# Designing a minibinder against an AraC family ligand binding domain

The target is an AraC family ligand binding domain-containing protein from Alphaproteobacteria.

Target sequence: MSAIRRVRSSERVFSQIGGPPGTITVSRDVSTKESQSFGVSVGLFENCDMEWTVLYDEYMYILEGTLSLETREGTFDLEPGDGIWLPDGTWMVYRAEFARAVIVVEPVNWREIHGYE

Starting binder sequence: NEMEEFFELVEELVEELEESEEAGGPAYQFLRQQLEELYDFFMEQYEKVMKKMAKNPDNPKKQKRLEKFLERLLHQAQSSFRRIMKQAAERLAQ

The predicted pose of the binder on its target:
Amino acid sequence: MSAIRRVRSSERVFSQIGGPPGTITVSRDVSTKESQSFGVSVGLFENCDMEWTVLYDEYMYILEGTLSLETREGTFDLEPGDGIWLPDGTWMVYRAEFARAVIVVEPVNWREIHGYE
Amino acid sequence: NEMEEFFELVEELVEELEESEEAGGPAYQFLRQQLEELYDFFMEQYEKVMKKMAKNPDNPKKQKRLEKFLERLLHQAQSSFRRIMKQAAERLAQ
């Protein structure tokens, strides 16, 4: 059903998914509207300090700024160009003064599966 | 219920901080602002879940999933609270 769809950066609308303290906001480029497999978002991490256990497999790629992820395996400081794989069930703390990242999750409908939608 | 008790606690603290903010300076201003943001963000989500539960009274599977979501929401709100308090304490020590 889906057609090719370009997402222009100027068209993105960000909504809060985390914080306080600070905020984590996302704009979903690929959602359940386009995909039956993975989802893709751009995330903005601003003065954030958020504990979260992912309910999905996640990959993050840093575009700008620095994102620190505390995990039970250690703390990973990510700079632009760095990527990180976070398997389903990973506990972490997101910390950043400012970061922009691409966020990929699988399955895209994890919110429905876990009762968030 | 625990979510409503938590929100009552946050609301009481915000009211107390409003009365003490001038004497407490920037750290108290930070704390009050962050707690108000916590209340708004988590209360909005709580209300949405409660509405979904009310719309599905005869669906025990959906009720159970929404109850588990509320447990996660409370844990997130409590974590947010602890982290705000830690940052406020750090600002007071400066």
């Amino acid at each position: 059903m889906s057609a090719i769809r370009r997402v222009r950066s100027s068209e993105r609308v960000f909504s809060q998914i985390g914080g306080p303290p600070g905020t984590i906001t996302v704009s979903r480029d690929v959602s359940t509207k386009e995909s039956q497999s993975f989802g893709v978002s751009v995330g903005l991490f601003e003065n954030c300090d958020m504990e979260w256990t992912v309910l999905y497999d996640e990959y993050m790629y840093i575009l700008e700024g620095t994102l620190s992820l505390e995990t039970r395996e250690g703390t990973f400081d990510l700079e632009p160009g760095d990527g990180i794989w976070l398997p389903d069930g990973t506990w972490m703390v997101y910390r950043a003064e400012f970061a922009r990242a691409v966020i990929v999750v699988e399955p895209v409908n994890w919110r429905e599966i876990h009762g968030y939608e | 219920n625990e979510m409503e008790e938590f929100f009552e606690l946050v609301e009481e603290l915000v009211e107390e901080l409003e009365e003490s903010e001038e004497a407490g300076g920037p750290a108290y201003q930070f704390l009050r602002q962050q707690l108000e943001e916590l209340y708004d963000f988590f209360m909005e989500q709580y209300e949405k879940v409660m509405k979904k539960m009310a719309k599905n009274p005869d669906n025990p599977k959906k009720q159970k999933r929404l109850e588990k979501f509320l447990e996660r929401l409370l844990h997130q709100a409590q974590s947010s609270f602890r982290r705000i308090m830690k940052q406020a304490a750090e600002r007071l020590a400066q």

All structures and statements about binding here come from computation, not from experimental measurement.

Step 1. With F41Y/R83Y, the binder ranks far lower, and the starting design remains the parent sequence. In the parent, F41 on helix 2 lies against target Q16, I17 and G18. R83 on helix 3 rests on target P21, D49 and V93 and forms salt bridges with D49 and E51, despite the target's like-charged R95 nearby. The variant has no reliable modelled pose, so neither tyrosine can be singled out.

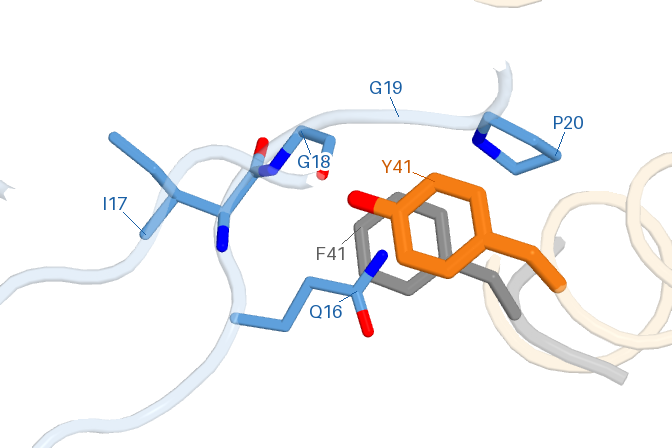
F41Y beside target Q16 to P20, with the old side chain gray, the new one orange and target residues blue. Each close-up shows one of several predicted models, with close polar atoms joined by dashes; only those that persist from model to model count as bonds in the text.

Step 2. F69L/R83V leaves predicted affinity about the same, and the parent is kept. V83 gives up the salt bridges but still touches target P21 and D49. L69, also on helix 3, adds target G115 to its contact with Y116, and binder H75 gains a hydrogen bond to target E51. Either the arginine's charge is dispensable or these gains offset its loss.

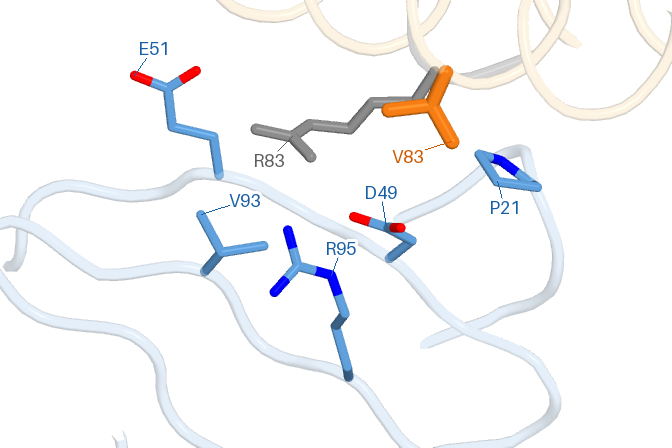
R83V with target P21, D49, E51, V93 and R95.

Step 3. H75I/R83Y is predicted to bind far more weakly and is discarded. Binder H75 only grazes target E51 in the parent, and the variant cannot be placed with confidence. R83Y is shared with step 1, suggesting that a rigid ring fits poorly where the flexible arginine lies.

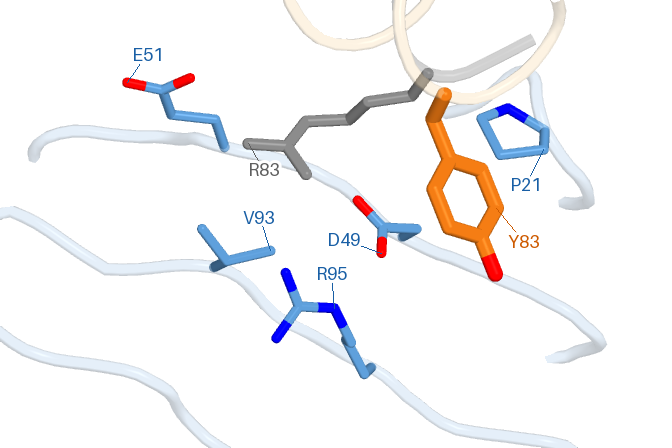
R83Y with target P21, D49, E51, V93 and R95.

Step 4. The modelled interface deteriorates sharply with F42Y/R83L, so the parent stands. Binder residue 42 brushes target G19 before and after. L83 loses the salt bridges and retains contact with target P21 and D49, just as valine does. These contacts do not explain why the outcome differs so much from step 2.

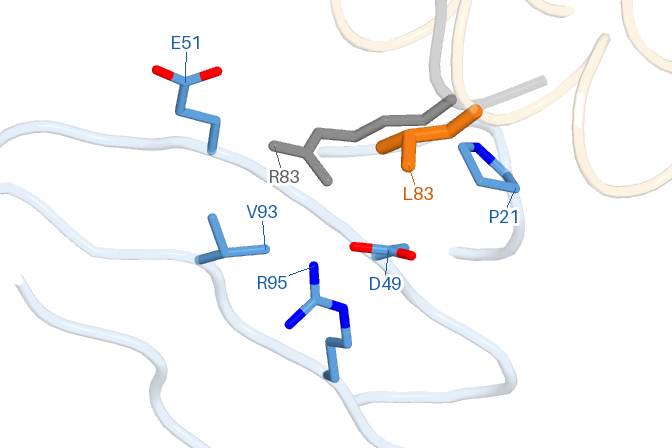
R83L with target P21, D49, E51, V93 and R95.

Step 5. Q34G/R83K lowers predicted affinity and is not retained. Glycine removes the hydrogen bond from binder Q34 to the backbone of target G22 and may also destabilize helix 2. The lysine keeps the salt bridge to target D49 but no longer engages E51 or V93. Either substitution could account for the decline.

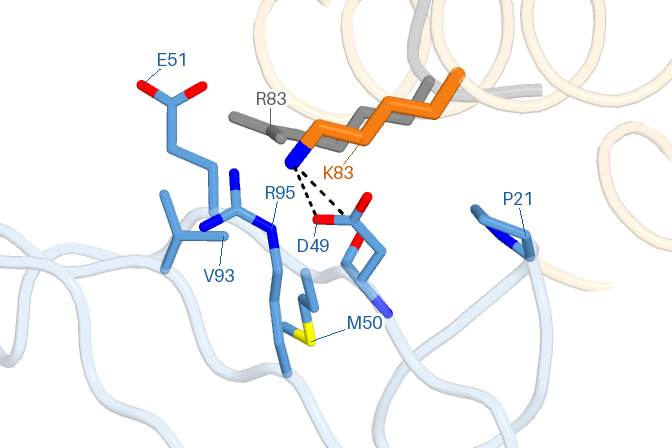
R83K with target P21, D49, E51, V93 and R95.

Step 6. F69A/I84V ranks higher and becomes the parent sequence. Where F69 lay against target Y116, alanine makes only light contact with H114 to Y116, and binder L66 now meets target G115. V84 preserves the isoleucine's contact with target P20 and P21. Smaller side chains may let helix 3 settle more comfortably, although their contributions cannot be separated.

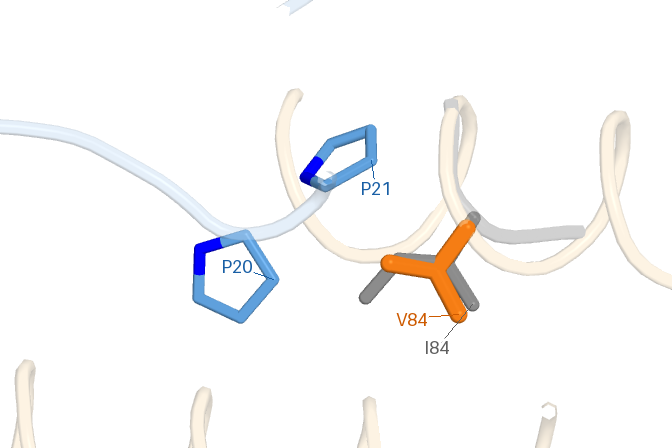
I84V with target P20 and P21.

Step 7. Predicted affinity decreases with F41G/F42L, and the substitutions are dropped. Neither new residue maintains contact with the target, so the aromatic cover over target Q16 to G18 disappears. A new hydrogen bond from binder E37 to target Q16 apparently does not compensate. Glycine's lack of a side chain leaves room for a ring to lie flat, which may be why target G18 suits F41.

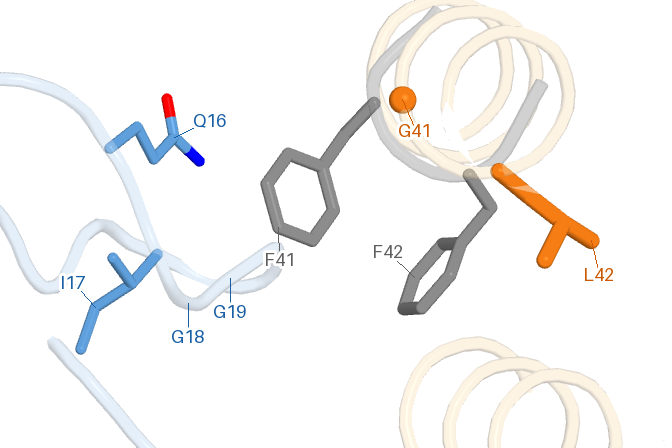
F41G/F42L with target Q16, I17, G18 and G19.

Step 8. S79H/R83W ranks far lower, leaving the parent unchanged. Binder S79 and R83, one helical turn apart, both engage target E51 in the parent, the serine through a hydrogen bond. No dependable pose emerges for the variant. Crowding by the rings is plausible and would agree with the R83Y results.

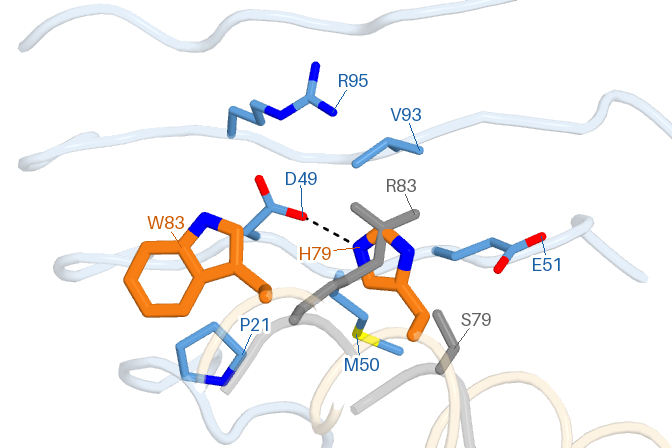
S79H/R83W with target P21, D49, E51, V93 and R95.

Step 9. R65V/S79R makes little difference to predicted affinity and is not adopted. V65 rests on target H114, which the arginine only skimmed. R79 forms salt bridges with target D49 and E51, but sits near target R95, and binder R82 and R83 lose their pairing with E51. The added arginine seems to compete for acidic partners that are already occupied.

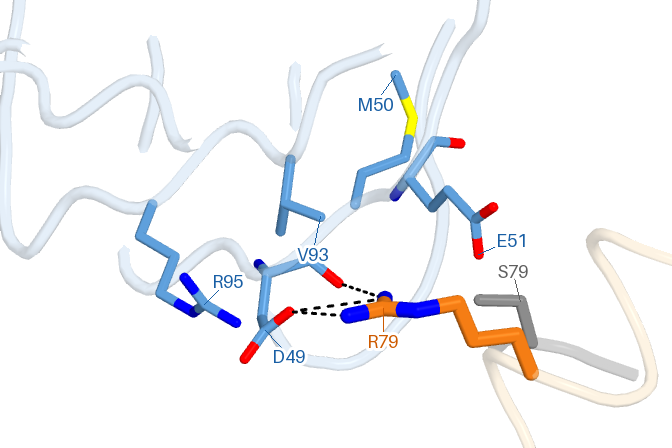
S79R with target D49, E51, V93 and R95.

Step 10. K52L/L66H is predicted to bind more tightly and is carried forward as the parent sequence. L52 on helix 2 stays against target E117, though without the lysine's backbone hydrogen bond. H66 on helix 3 keeps the contact with target G115 and adds a hydrogen bond to its backbone, which leucine's side chain cannot make. Binder L73 also gains contact with target Y116, while binder R82 loses its salt bridge to target E51. A better fit along the target's C-terminal loop may explain the pair's advantage.

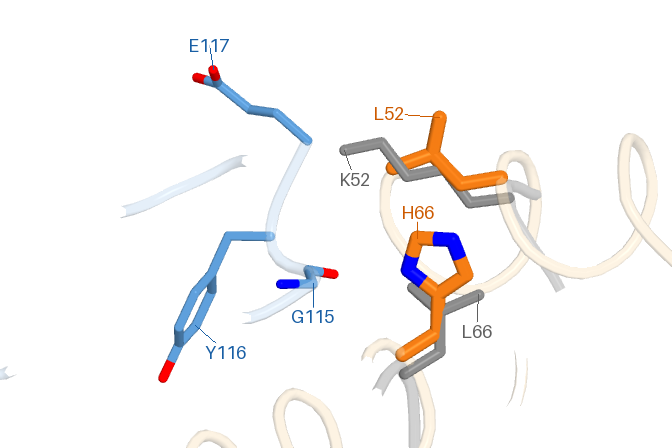
K52L/L66H with target G115, Y116 and E117.

Step 11. After N1S/K61E, the ranking is essentially unchanged and the parent stays. Neither the binder's first residue nor position 61 on helix 3 has lasting contact with the target before or after, which probably explains why even a charge reversal is tolerated.

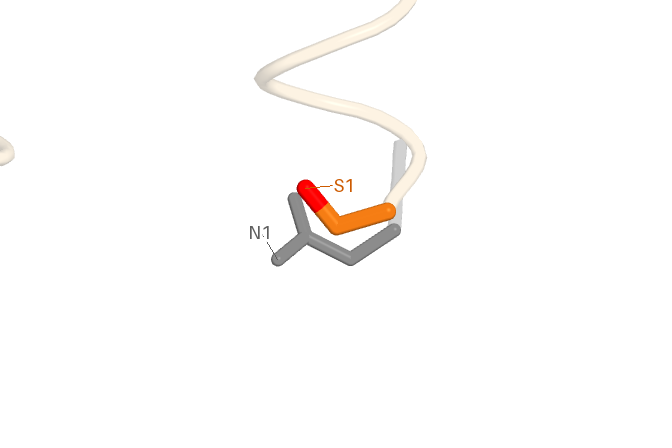
N1S, with no target residue close enough to be drawn.

Step 12. With F41I/S79V, predicted affinity is much lower, and the variant is set aside. I41 reaches target Q16 but loses I17 and G18, which the flat phenyl ring covered. V79 touches target E51 but has no hydroxyl to bond with it. Both losses may matter, as may the modest helix propensity of these β-branched residues.

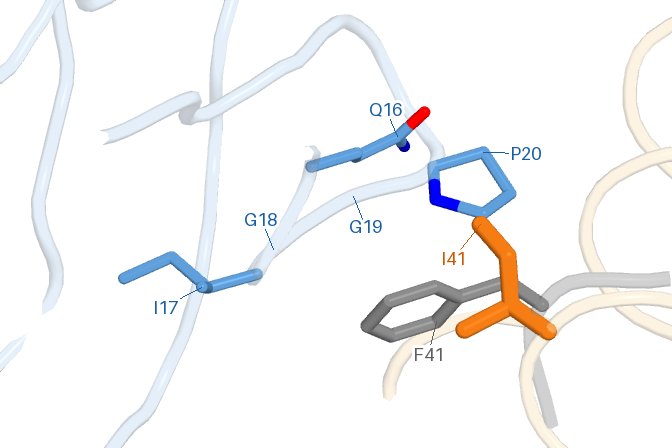
F41I with target Q16 to P20.

Step 13. E37A/K64A ranks level with the parent, which is retained. Binder residue 37 is only at the fringe of target P20 as either glutamate or alanine, and binder residue 64 stays clear of the target. Neither charge appears to contribute much.

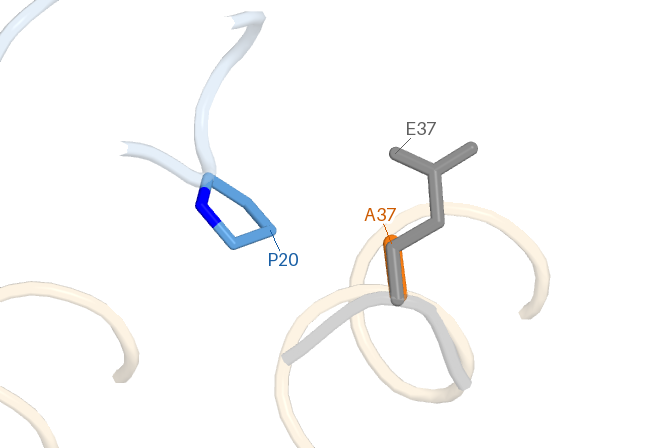
E37A with target P20.

Step 14. Predicted affinity holds steady with E5D/Q87R, and the parent does not change. Position 5 on binder helix 1 is away from the interface. R87 retains the glutamine's contact with target P21 and adds a hydrogen bond to the backbone of target N47. Such a bond may bring little net gain if it merely replaces one to water.

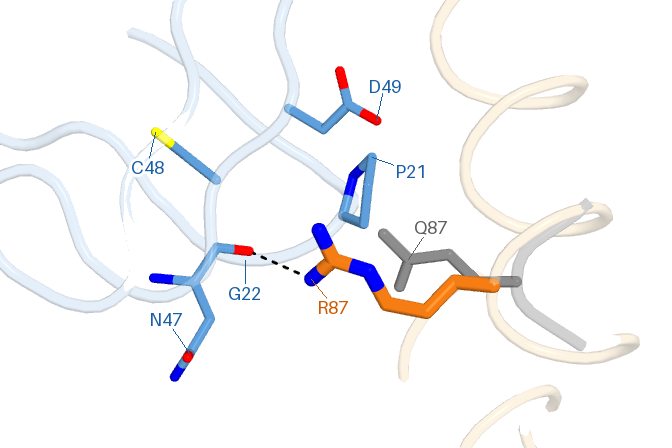
Q87R with target P21, G22 and N47.

Step 15. L9F/E37A is predicted to bind about as tightly as the parent and is not taken forward. Position 9 on binder helix 1 makes no persistent target contact with either side chain, and A37 again just brushes target P20. Together with step 13, this suggests that the glutamate is dispensable.

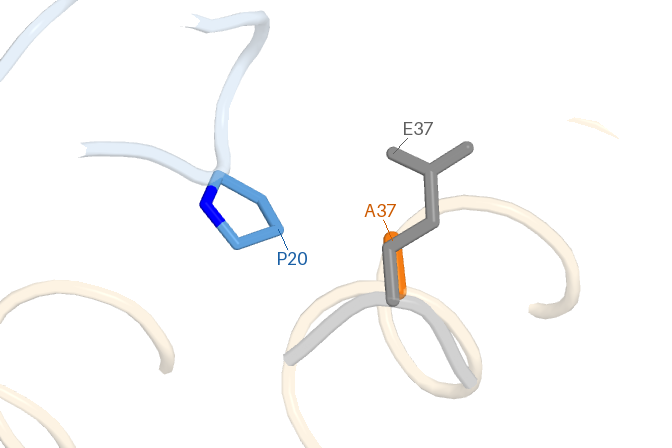
E37A beside target P20.

Step 16. L38I/V49E causes a large decrease in predicted affinity and is abandoned. I38 still lies against target P20, but E49 loses the valine's light contact with target G115 and Y116. Other helix 2 contacts also go: binder Q34 with target G22, binder F41 with target G18, and binder L52 with target E117. A charge at a hydrophobic position, or altered branching at 38, may shift the helix, and new bonds from binder R65 and K68 to the target backbone do not rescue it.

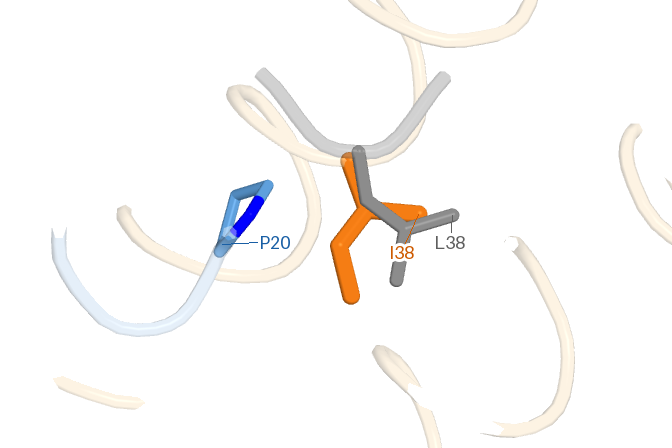
L38I with target P20.

Step 17. R65K/R91I leaves the ranking much as it was, so the parent is kept. K65 forms a hydrogen bond to the backbone of target E112, where the arginine made only glancing contact. Binder residue 91 stays out of the interface. As in step 9, a firmer contact at 65 comes with no overall gain.

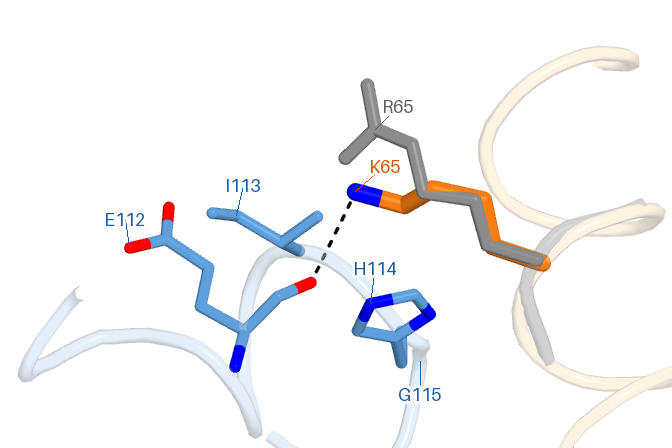
R65K with target E112 to G115.

The best design overall is the parent sequence from step 10. It carries K52L/L66H/F69A/I84V, ranks higher than the starting design and has a confidently modelled interface.

Final binder sequence: NEMEEFFELVEELVEELEESEEAGGPAYQFLRQQLEELYDFFMEQYEKVMKLMAKNPDNPKKQKRHEKALERLLHQAQSSFRRVMKQAAERLAQ

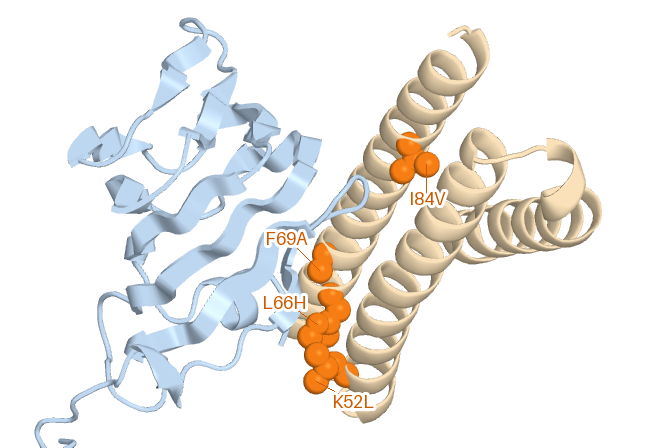
The final complex, with the target pale blue, the binder pale orange and side chains that differ from the start as orange spheres.

The predictions favor a binder that uses helices 2 and 3 to cover three parts of this target. Along target Q16 to G22, they favor phenylalanine at binder 41, compact hydrophobic residues against the prolines (L38 and V84), and polar side chains that bond to the backbone (Q34 and S80). At target D49 and E51, they favor a small hydrogen bond donor at binder 79 and arginine at 83, although valine at 83 is tolerated alongside F69L. Around target G115 to E117, they favor a hydrogen-bonding histidine at binder 66, a small residue at 69 and leucines at 52 and 73, with binder R72 and Q76 extending the contact to target L55 and W52.

The changes to avoid are aromatic rings at binder 83, replacement of F41, and the combinations Q34G/R83K, F42Y/R83L and L38I/V49E. Because every substitution is tested in a pair, preferences at single positions remain inferences. Extra salt bridges or peripheral hydrogen bonds do not reliably raise predicted affinity, and the predictions favor refining the fit at the existing interface while preserving its central contacts.